# Reading the interface between a minibinder and a DUF192 protein

The starting design is a 73-residue minibinder that lays an opening loop and two helices against its target, a DUF192 domain-containing protein from Alphaproteobacteria.

Target: MKNYIYILIFISITFTNANANEITFQNSSLTIQTKNSEYIFNIEIAVTEKERSRGLMYRKELKQTEGMLFLYPEKQIIKMWMKNTLIPLDMIFINNNGKIIDIFKMTIPKDLTPIGPDVKLKGVLEINGGLTSYLNINKGDFIIHPSLSGK

Starting design: EETFKVKFKYNEEALEKDIEELFDIAKNYAEDAENKEIIAKILKFLLEDSKFGEKYKKEFEELEKIIEEEKKQ

Predicted starting complex, target first:
């Protein structure tokens, strides 16, 4: 029965070595500036398509002062998801000047529903779920980082 | 490793809602003990540094017990 051989060959082609695709993110820091306070976060930066696609997938811990800043080369409509992501997150959507435009809180682990506003933006900061309420971070606050200087 | 060192006036209503949502996620959406434990660490942080620690103490202890039972297979 020759048909079974063709099916097996197609399946094996999709199998890539995940270990060969290890991703190391650049480390940096940023400040979230609210009306009353400033908070310093130690972040990883996702700049390339590979880095952004991986994001916080498979992570088993994100310390309370840690996060990931996703940066896009041009302003665009950004949709995020929780594929392979175990940590509930607060997703902070920002423009090219670092202004917080929208916040999506308490994302559900592994939920594939796309998350994001229908507005062209520069990036997303992901931090542990509940922190925006705990730190009183709101729309109109600012993220201060060299990459968010308006260009 | 560092935690936030400055005391804040957190948004009490929003934080309590988030705490309740984290319990719901841990109970109804987390697929295994490992995922529940990740969520429990977030809950522990929020409860210990807020006024809600006493109110949700029993519910947090119940979650810890569920995690321990699931680790036994």
């Amino acid at each position: 029965m020759k048909n079974y051989i063709y099916i097996l060959i197609f399946i094996s082609i999709t199998f890539t070595n995940a270990n060969a695709n290890e991703i190391t993110f650049q480390n940096s820091s940023l400040t979230i500036q609210t009306k009353n306070s400033e908070y310093i976060f130690n972040i990883e930066i996702a700049v390339t398509e590979k880095e952004r696609s991986r994001g916080l997938m498979y992570r088993k811990e994100l310390k309370q002062t840690e996060g990931m800043l996703f940066l896009y080369p041009e302003k665009q409509i950004i949709k995020m998801w929780m594929k392979n992501t175990l940590i509930p997150l607060d997703m902070i959507f920002i423009n090219n000047n670092g202004k917080i435009i929208d916040i999506f809180k308490m994302t559900i682990p592994k939920d594939l529903t796309p998350i994001g506003p229908d507005v062209k933006l520069k990036g997303v900061l992901e931090i542990n779920g509940g922190l925006t309420s705990y730190l009183n971070i709101n729309k109109g606050d600012f993220i201060i980082h060299p990459s968010l200087s308006g260009k | 490793e560092e935690t936030f060192k400055v005391k804040f006036k957190y948004n009490e209503e929003a934080l309590e809602k988030d705490i309740e949502e984290l319990f719901d996620i841990a109970k109804n959406y987390a697929e295994d003990a490992e995922n529940k434990e990740i969520i429990a660490k977030i809950l522990k942080f929020l409860l210990e540094d807020s006024k809600f620690g006493e109110k949700y103490k029993k519910e947090f202890e119940e979650l810890e017990k569920i995690i321990e039972e699931e680790k036994k297979q």

The binder's loop runs past target Tyr39 and Ser133, its first helix covers target Met106 and Pro109, and its second stretches from target Lys60 to Tyr134. All structures and outcomes here are computed, not measured. Each mutant is built on, and compared with, the incumbent, the best binder so far.

## Asparagine 11 to histidine

Suppose we change asparagine 11 to histidine. Is that an upgrade for binding?

Prediction: No, a large downgrade. Binder Asn11 makes a backbone-to-backbone hydrogen bond with target Ser133, and the mutant cannot be placed reliably. Histidine has the same backbone groups, so it may be altering the loop's shape.

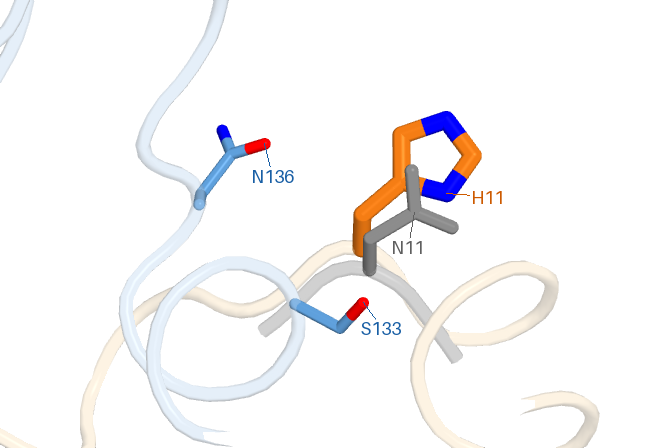
Asparagine 11 to histidine near target Ser133 and Asn136, with the old side chain gray, the new one orange and target residues blue. Only one of the repeated predictions is pictured each time, with dashes for its possible hydrogen bonds; the discussion ignores those that don't recur across predictions.

## Glutamate 2 to arginine, phenylalanine 45 to isoleucine

Is complex formation favored or disfavored by glutamate 2 to arginine with phenylalanine 45 to isoleucine?

Prediction: Strongly disfavored. Binder Glu2 only grazes target Thr65, whereas Phe45 rests against target Gln64 and Tyr134. Losing the ring is a plausible cause, but the mutant's position is uncertain and neither replacement is tested alone.

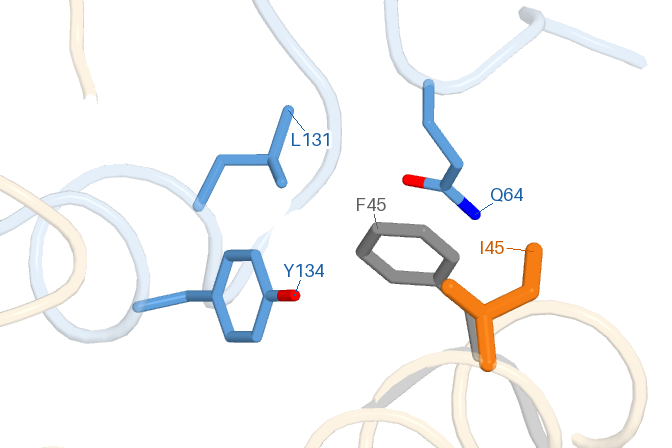
Phenylalanine 45 to isoleucine, overlaid on the earlier pose, with target Gln64, Leu131 and Tyr134.

## Glutamate 1 to glutamine, aspartate 49 to arginine

What happens to binding with glutamate 1 to glutamine and aspartate 49 to arginine?

Prediction: It likely rises sharply, and this mutant becomes the incumbent. Binder position 1 lets go of target Lys63, position 49 stays against target Tyr134, and binder Asn35 gains packing with target Leu86. Arginine may suit the aromatic ring better than aspartate does, though this pair cannot settle the credit.

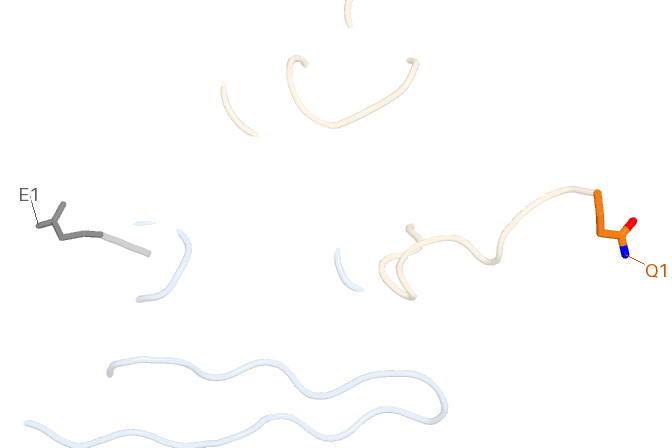
Glutamate 1 to glutamine, with the old binder overlaid on the new pose and no target residue close enough to draw.

## Glutamate 34 to tyrosine, phenylalanine 45 to asparagine

Would glutamate 34 to tyrosine with phenylalanine 45 to asparagine be an upgrade?

Prediction: No, a steep downgrade, with no dependable placement. The replacements remove the charge that pairs with target Lys60 and the ring that meets target Gln64 and Tyr134. Either loss could matter.

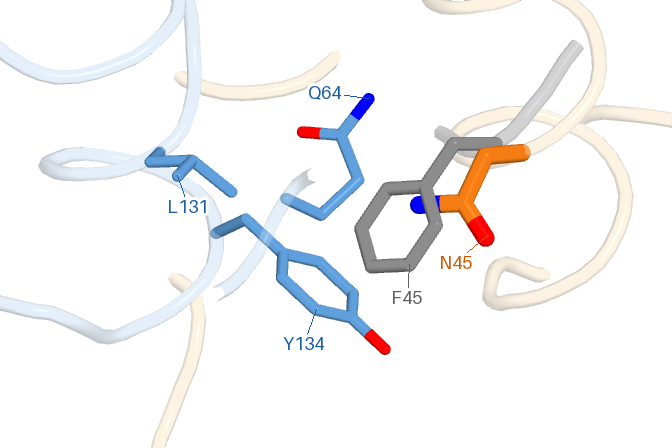
Phenylalanine 45 to asparagine, overlaid on the earlier pose, with target Gln64, Leu131 and Tyr134.

## Isoleucine 25 to lysine, phenylalanine 45 to tryptophan

Is the complex favored or disfavored by isoleucine 25 to lysine with phenylalanine 45 to tryptophan?

Prediction: Heavily disfavored, and its arrangement is unresolved. Lysine brings charge to where binder Ile25 touches the nonpolar target Pro109, while tryptophan may be too bulky beside target Gln64 and Tyr134.

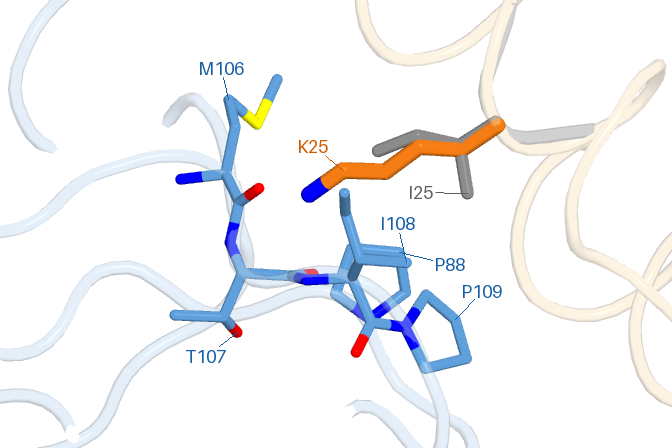
Isoleucine 25 to lysine, overlaid on the earlier pose, with target Pro88, Met106, Ile108 and Pro109.

## Leucine 15 to serine

What does leucine 15 to serine do to binding?

Prediction: It likely drops sharply. Binder Leu15, in the first helix, leans on target Ser133 and Tyr134, and the mutant finds no convincing fit. Small, polar serine probably cannot supply that packing.

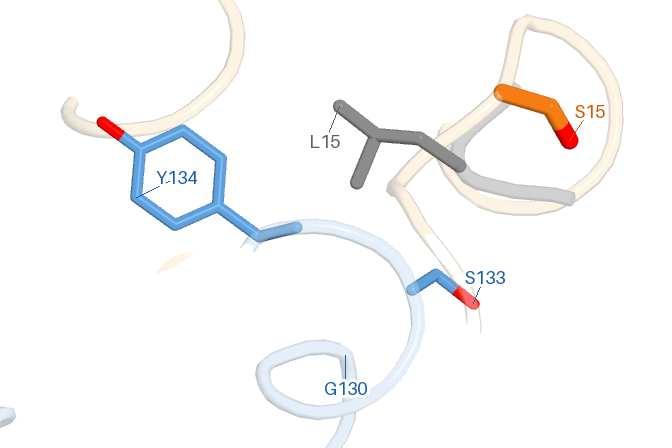
Leucine 15 to serine, overlaid on the earlier pose, with target Gly130, Ser133 and Tyr134.

## Lysine 9 to methionine

Suppose we change lysine 9 to methionine. Is that an upgrade?

Prediction: No, a large downgrade. This loop lysine only brushes target Asn136, and methionine brushes target Asn36 and Asn136. Such faint contacts do not explain the result.

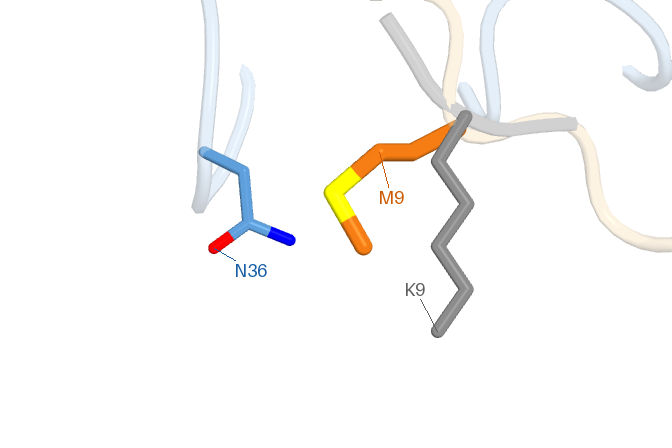
Lysine 9 to methionine near target Asn36.

## Asparagine 35 to isoleucine

Is complex formation favored or disfavored by asparagine 35 to isoleucine?

Prediction: Disfavored. Binder Asn35, in the second helix, touches target Leu86 and Pro109 and hydrogen-bonds to that leucine's backbone. Isoleucine lies against target Lys60 and Leu86, but its side chain cannot make the bond, which may be the cost.

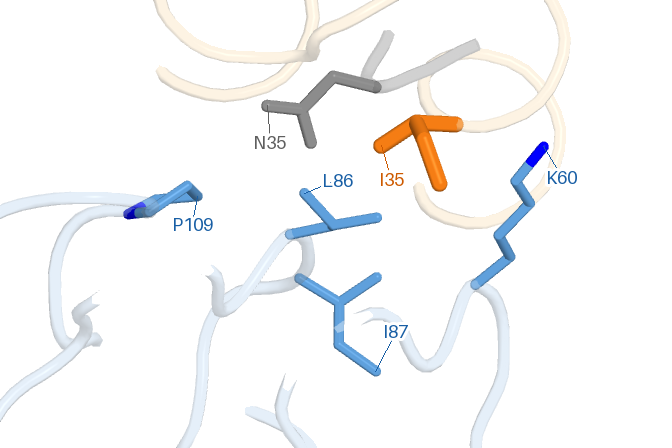
Asparagine 35 to isoleucine among target Lys60, Leu86, Ile87 and Pro109.

## Asparagine 35 to glutamate

What happens to binding with asparagine 35 to glutamate?

Prediction: It likely goes up, giving a new incumbent. Glutamate trades asparagine's contacts for a salt bridge with target Lys110. Binder Glu31 loses its packing against that lysine, while binder Ile25 gains target Pro88. The charge pair may repay the lost hydrogen bond in a way isoleucine cannot.

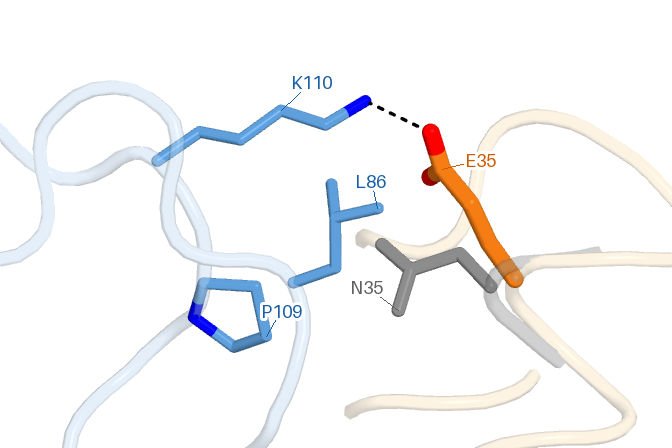
Asparagine 35 to glutamate with target Leu86, Pro109 and Lys110.

## Isoleucine 25 to methionine, isoleucine 38 to serine

Would isoleucine 25 to methionine with isoleucine 38 to serine be an upgrade?

Prediction: No, a severe downgrade. Methionine keeps target Pro88 and Met106 and exchanges Pro109 for Ile108. Serine gives up packing against target Lys60, Leu86 and Ile87 for a hydrogen bond to the Lys60 backbone. Lost nonpolar contact may outweigh both that bond and a new salt bridge from binder Lys41 to target Glu61.

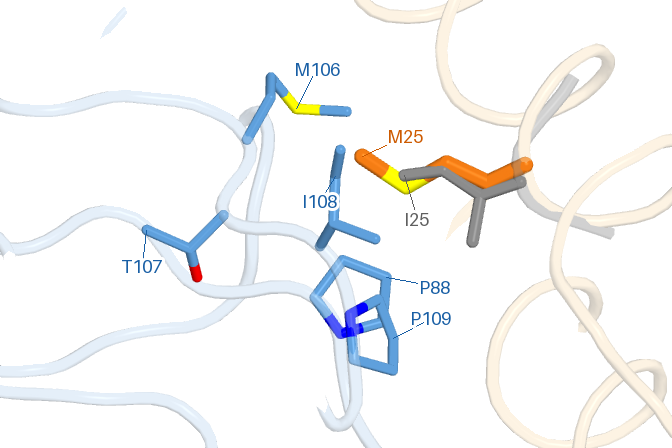
Isoleucine 25 to methionine with target Pro88, Met106, Ile108 and Pro109.

## Phenylalanine 8 to proline

Is the complex favored or disfavored by phenylalanine 8 to proline?

Prediction: Favored, and proline is carried forward. Phenylalanine touches target Leu135 and Asn136, whereas proline nestles against target Tyr39, Tyr134 and Leu135. Its rigid ring may steady the loop on this hydrophobic patch.

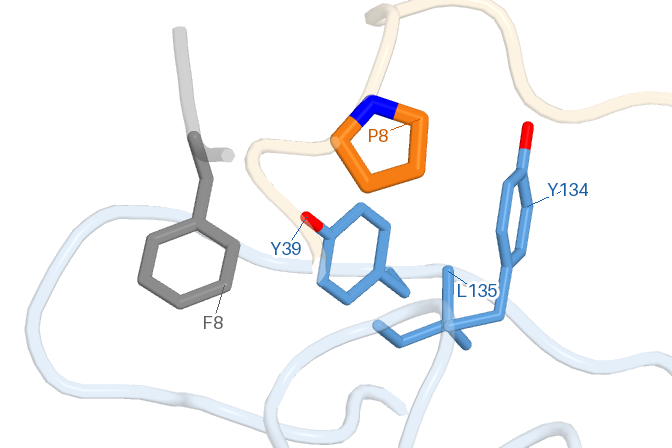
Phenylalanine 8 to proline, the old binder overlaid on the new pose, with target Tyr39, Tyr134 and Leu135.

## Tyrosine 10 to methionine

How does binding respond to tyrosine 10 to methionine?

Prediction: It likely stays put, so tyrosine remains. Both loop side chains meet target Tyr134, suggesting that a ring is optional here. New packing by binder Phe4 on target Tyr134 and binder Asn11 on target Ser133 brings no evident benefit.

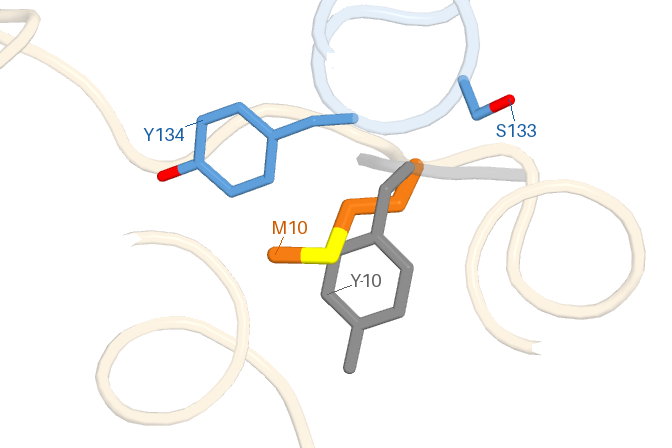
Tyrosine 10 to methionine beside target Ser133 and Tyr134.

## Glutamine 1 to glutamate

Suppose we return glutamine 1 to glutamate. Is that an upgrade?

Prediction: No, more of a wash, and glutamine stays. Its backbone hydrogen-bonds to target Thr65, while glutamate holds no lasting contact. This indifference suggests that binder Arg49 supplies most of the earlier paired gain.

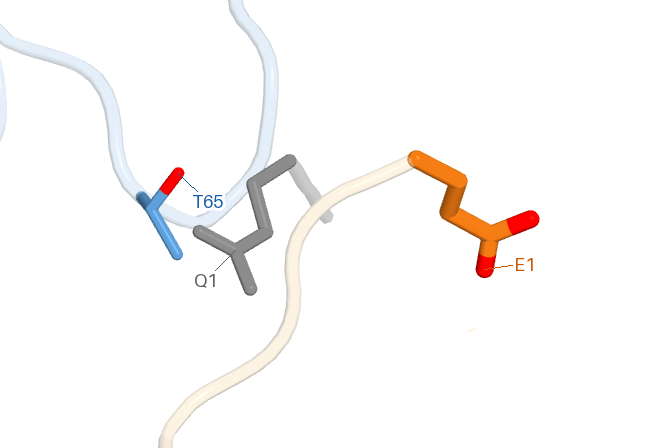
Glutamine 1 to glutamate near target Thr65.

## Glutamate 2 to leucine, leucine 15 to isoleucine

Is complex formation favored or disfavored by glutamate 2 to leucine with leucine 15 to isoleucine?

Prediction: Disfavored. Binder position 2 leaves target Lys63 and the like-charged Glu61 for Thr65, while position 15 keeps target Ser133 and Tyr134. The second helix gains target Pro88 and Leu131, but binder Phe4 loses target Gln64 and Thr65, and binder Pro8 loses target Tyr39. Either replacement may be shifting the loop.

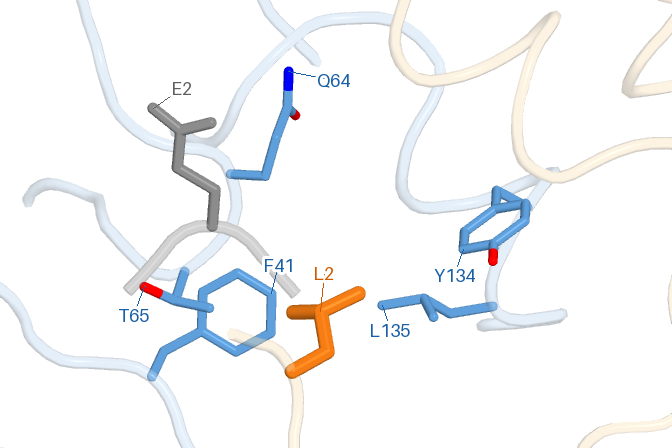
Glutamate 2 to leucine, the old binder overlaid on the new pose, with target Phe41, Gln64, Thr65, Tyr134 and Leu135.

## Tyrosine 29 to histidine

What happens to binding with tyrosine 29 to histidine?

Prediction: It likely holds level, and the incumbent stands. Either ring reaches target Ile108 from the first helix, and the smaller one apparently suffices.

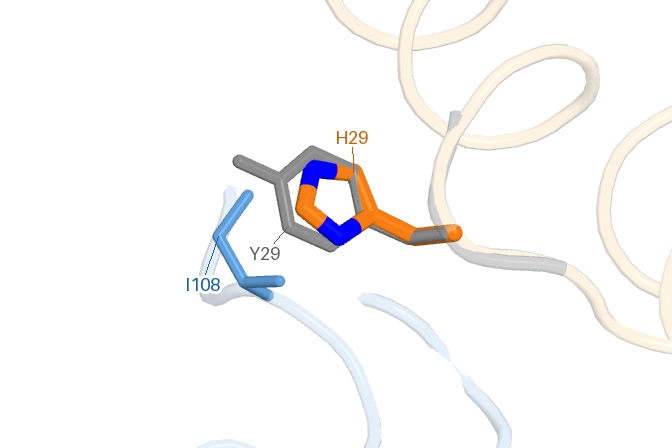
Tyrosine 29 to histidine beside target Ile108.

## Proline 8 to leucine

Would changing proline 8 to leucine be an upgrade?

Prediction: No, a downgrade. Leucine keeps target Tyr39 and Tyr134 but loses Leu135. With both leucine and phenylalanine trailing proline, backbone shape probably matters more here than hydrophobic bulk.

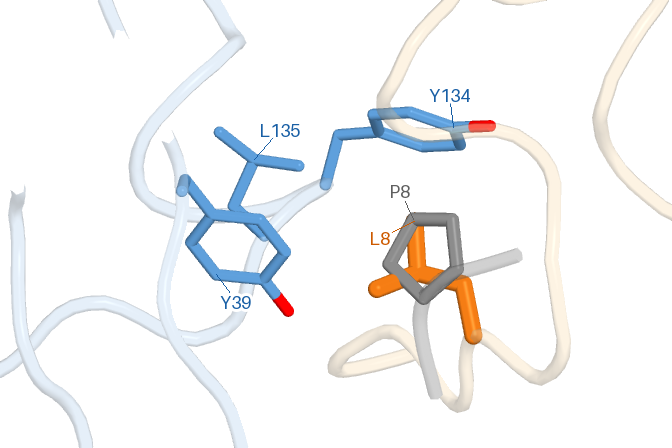
Proline 8 to leucine with target Tyr39, Tyr134 and Leu135.

## Glutamate 31 to valine

Is the complex favored or disfavored by glutamate 31 to valine?

Prediction: Neither; formation is about the same, and glutamate stays. Between the helices, a salt bridge to target Lys110 becomes a glancing touch. Binder Phe4 also loses target Gln64, and binder Pro8 loses target Tyr39. Binder Glu35 may be partner enough for the lysine.

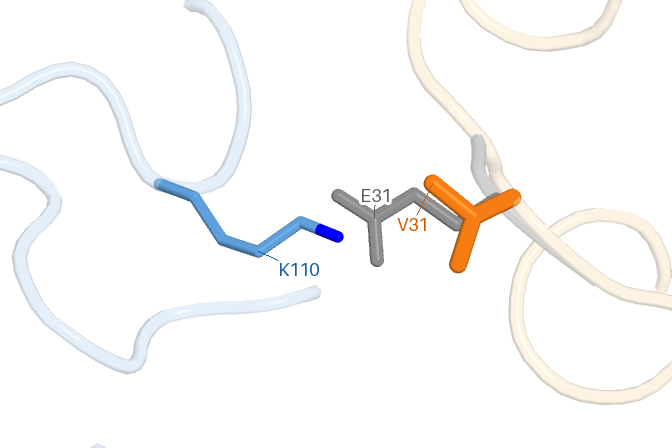
Glutamate 31 to valine near target Lys110.

## What this target wants

The best design overall carries glutamate 1 to glutamine, phenylalanine 8 to proline, asparagine 35 to glutamate and aspartate 49 to arginine. Its interface is confidently modelled, and its predicted binding is far better than the starting design's.

Final design: QETFKVKPKYNEEALEKDIEELFDIAKNYAEDAEEKEIIAKILKFLLERSKFGEKYKKEFEELEKIIEEEKKQ

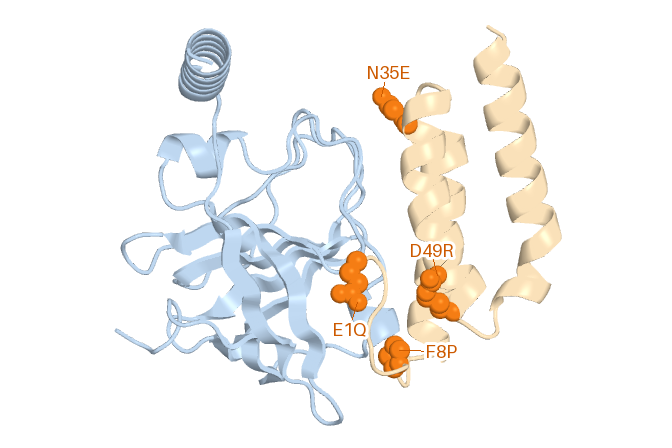
The final complex, with the target pale blue, the binder pale orange and side chains that differ from the start as orange spheres.

The predictions favor a binder that surrounds target Tyr134 with rigid proline at position 8, leucine at 15 and, judging from paired replacements, phenylalanine at 45 and arginine at 49. They also favor asparagine at 11, beside target Ser133, and glutamate at 35, facing target Lys110. Isoleucines at 25 and 38 appear to suit the nonpolar surface around target Leu86, Pro88 and Pro109, though neither is tested alone.

Binder Phe4 lies on target Tyr39 and Phe41, and binder Asp18 pairs with target Lys105, but neither is varied. Binder positions 1, 10, 29 and 31 tolerate the alternatives tried. The predictions argue against putting polar side chains at the hydrophobic contacts of positions 15, 25, 38 and 45, and against assuming that a residue with little contact, such as binder Lys9, is free to change.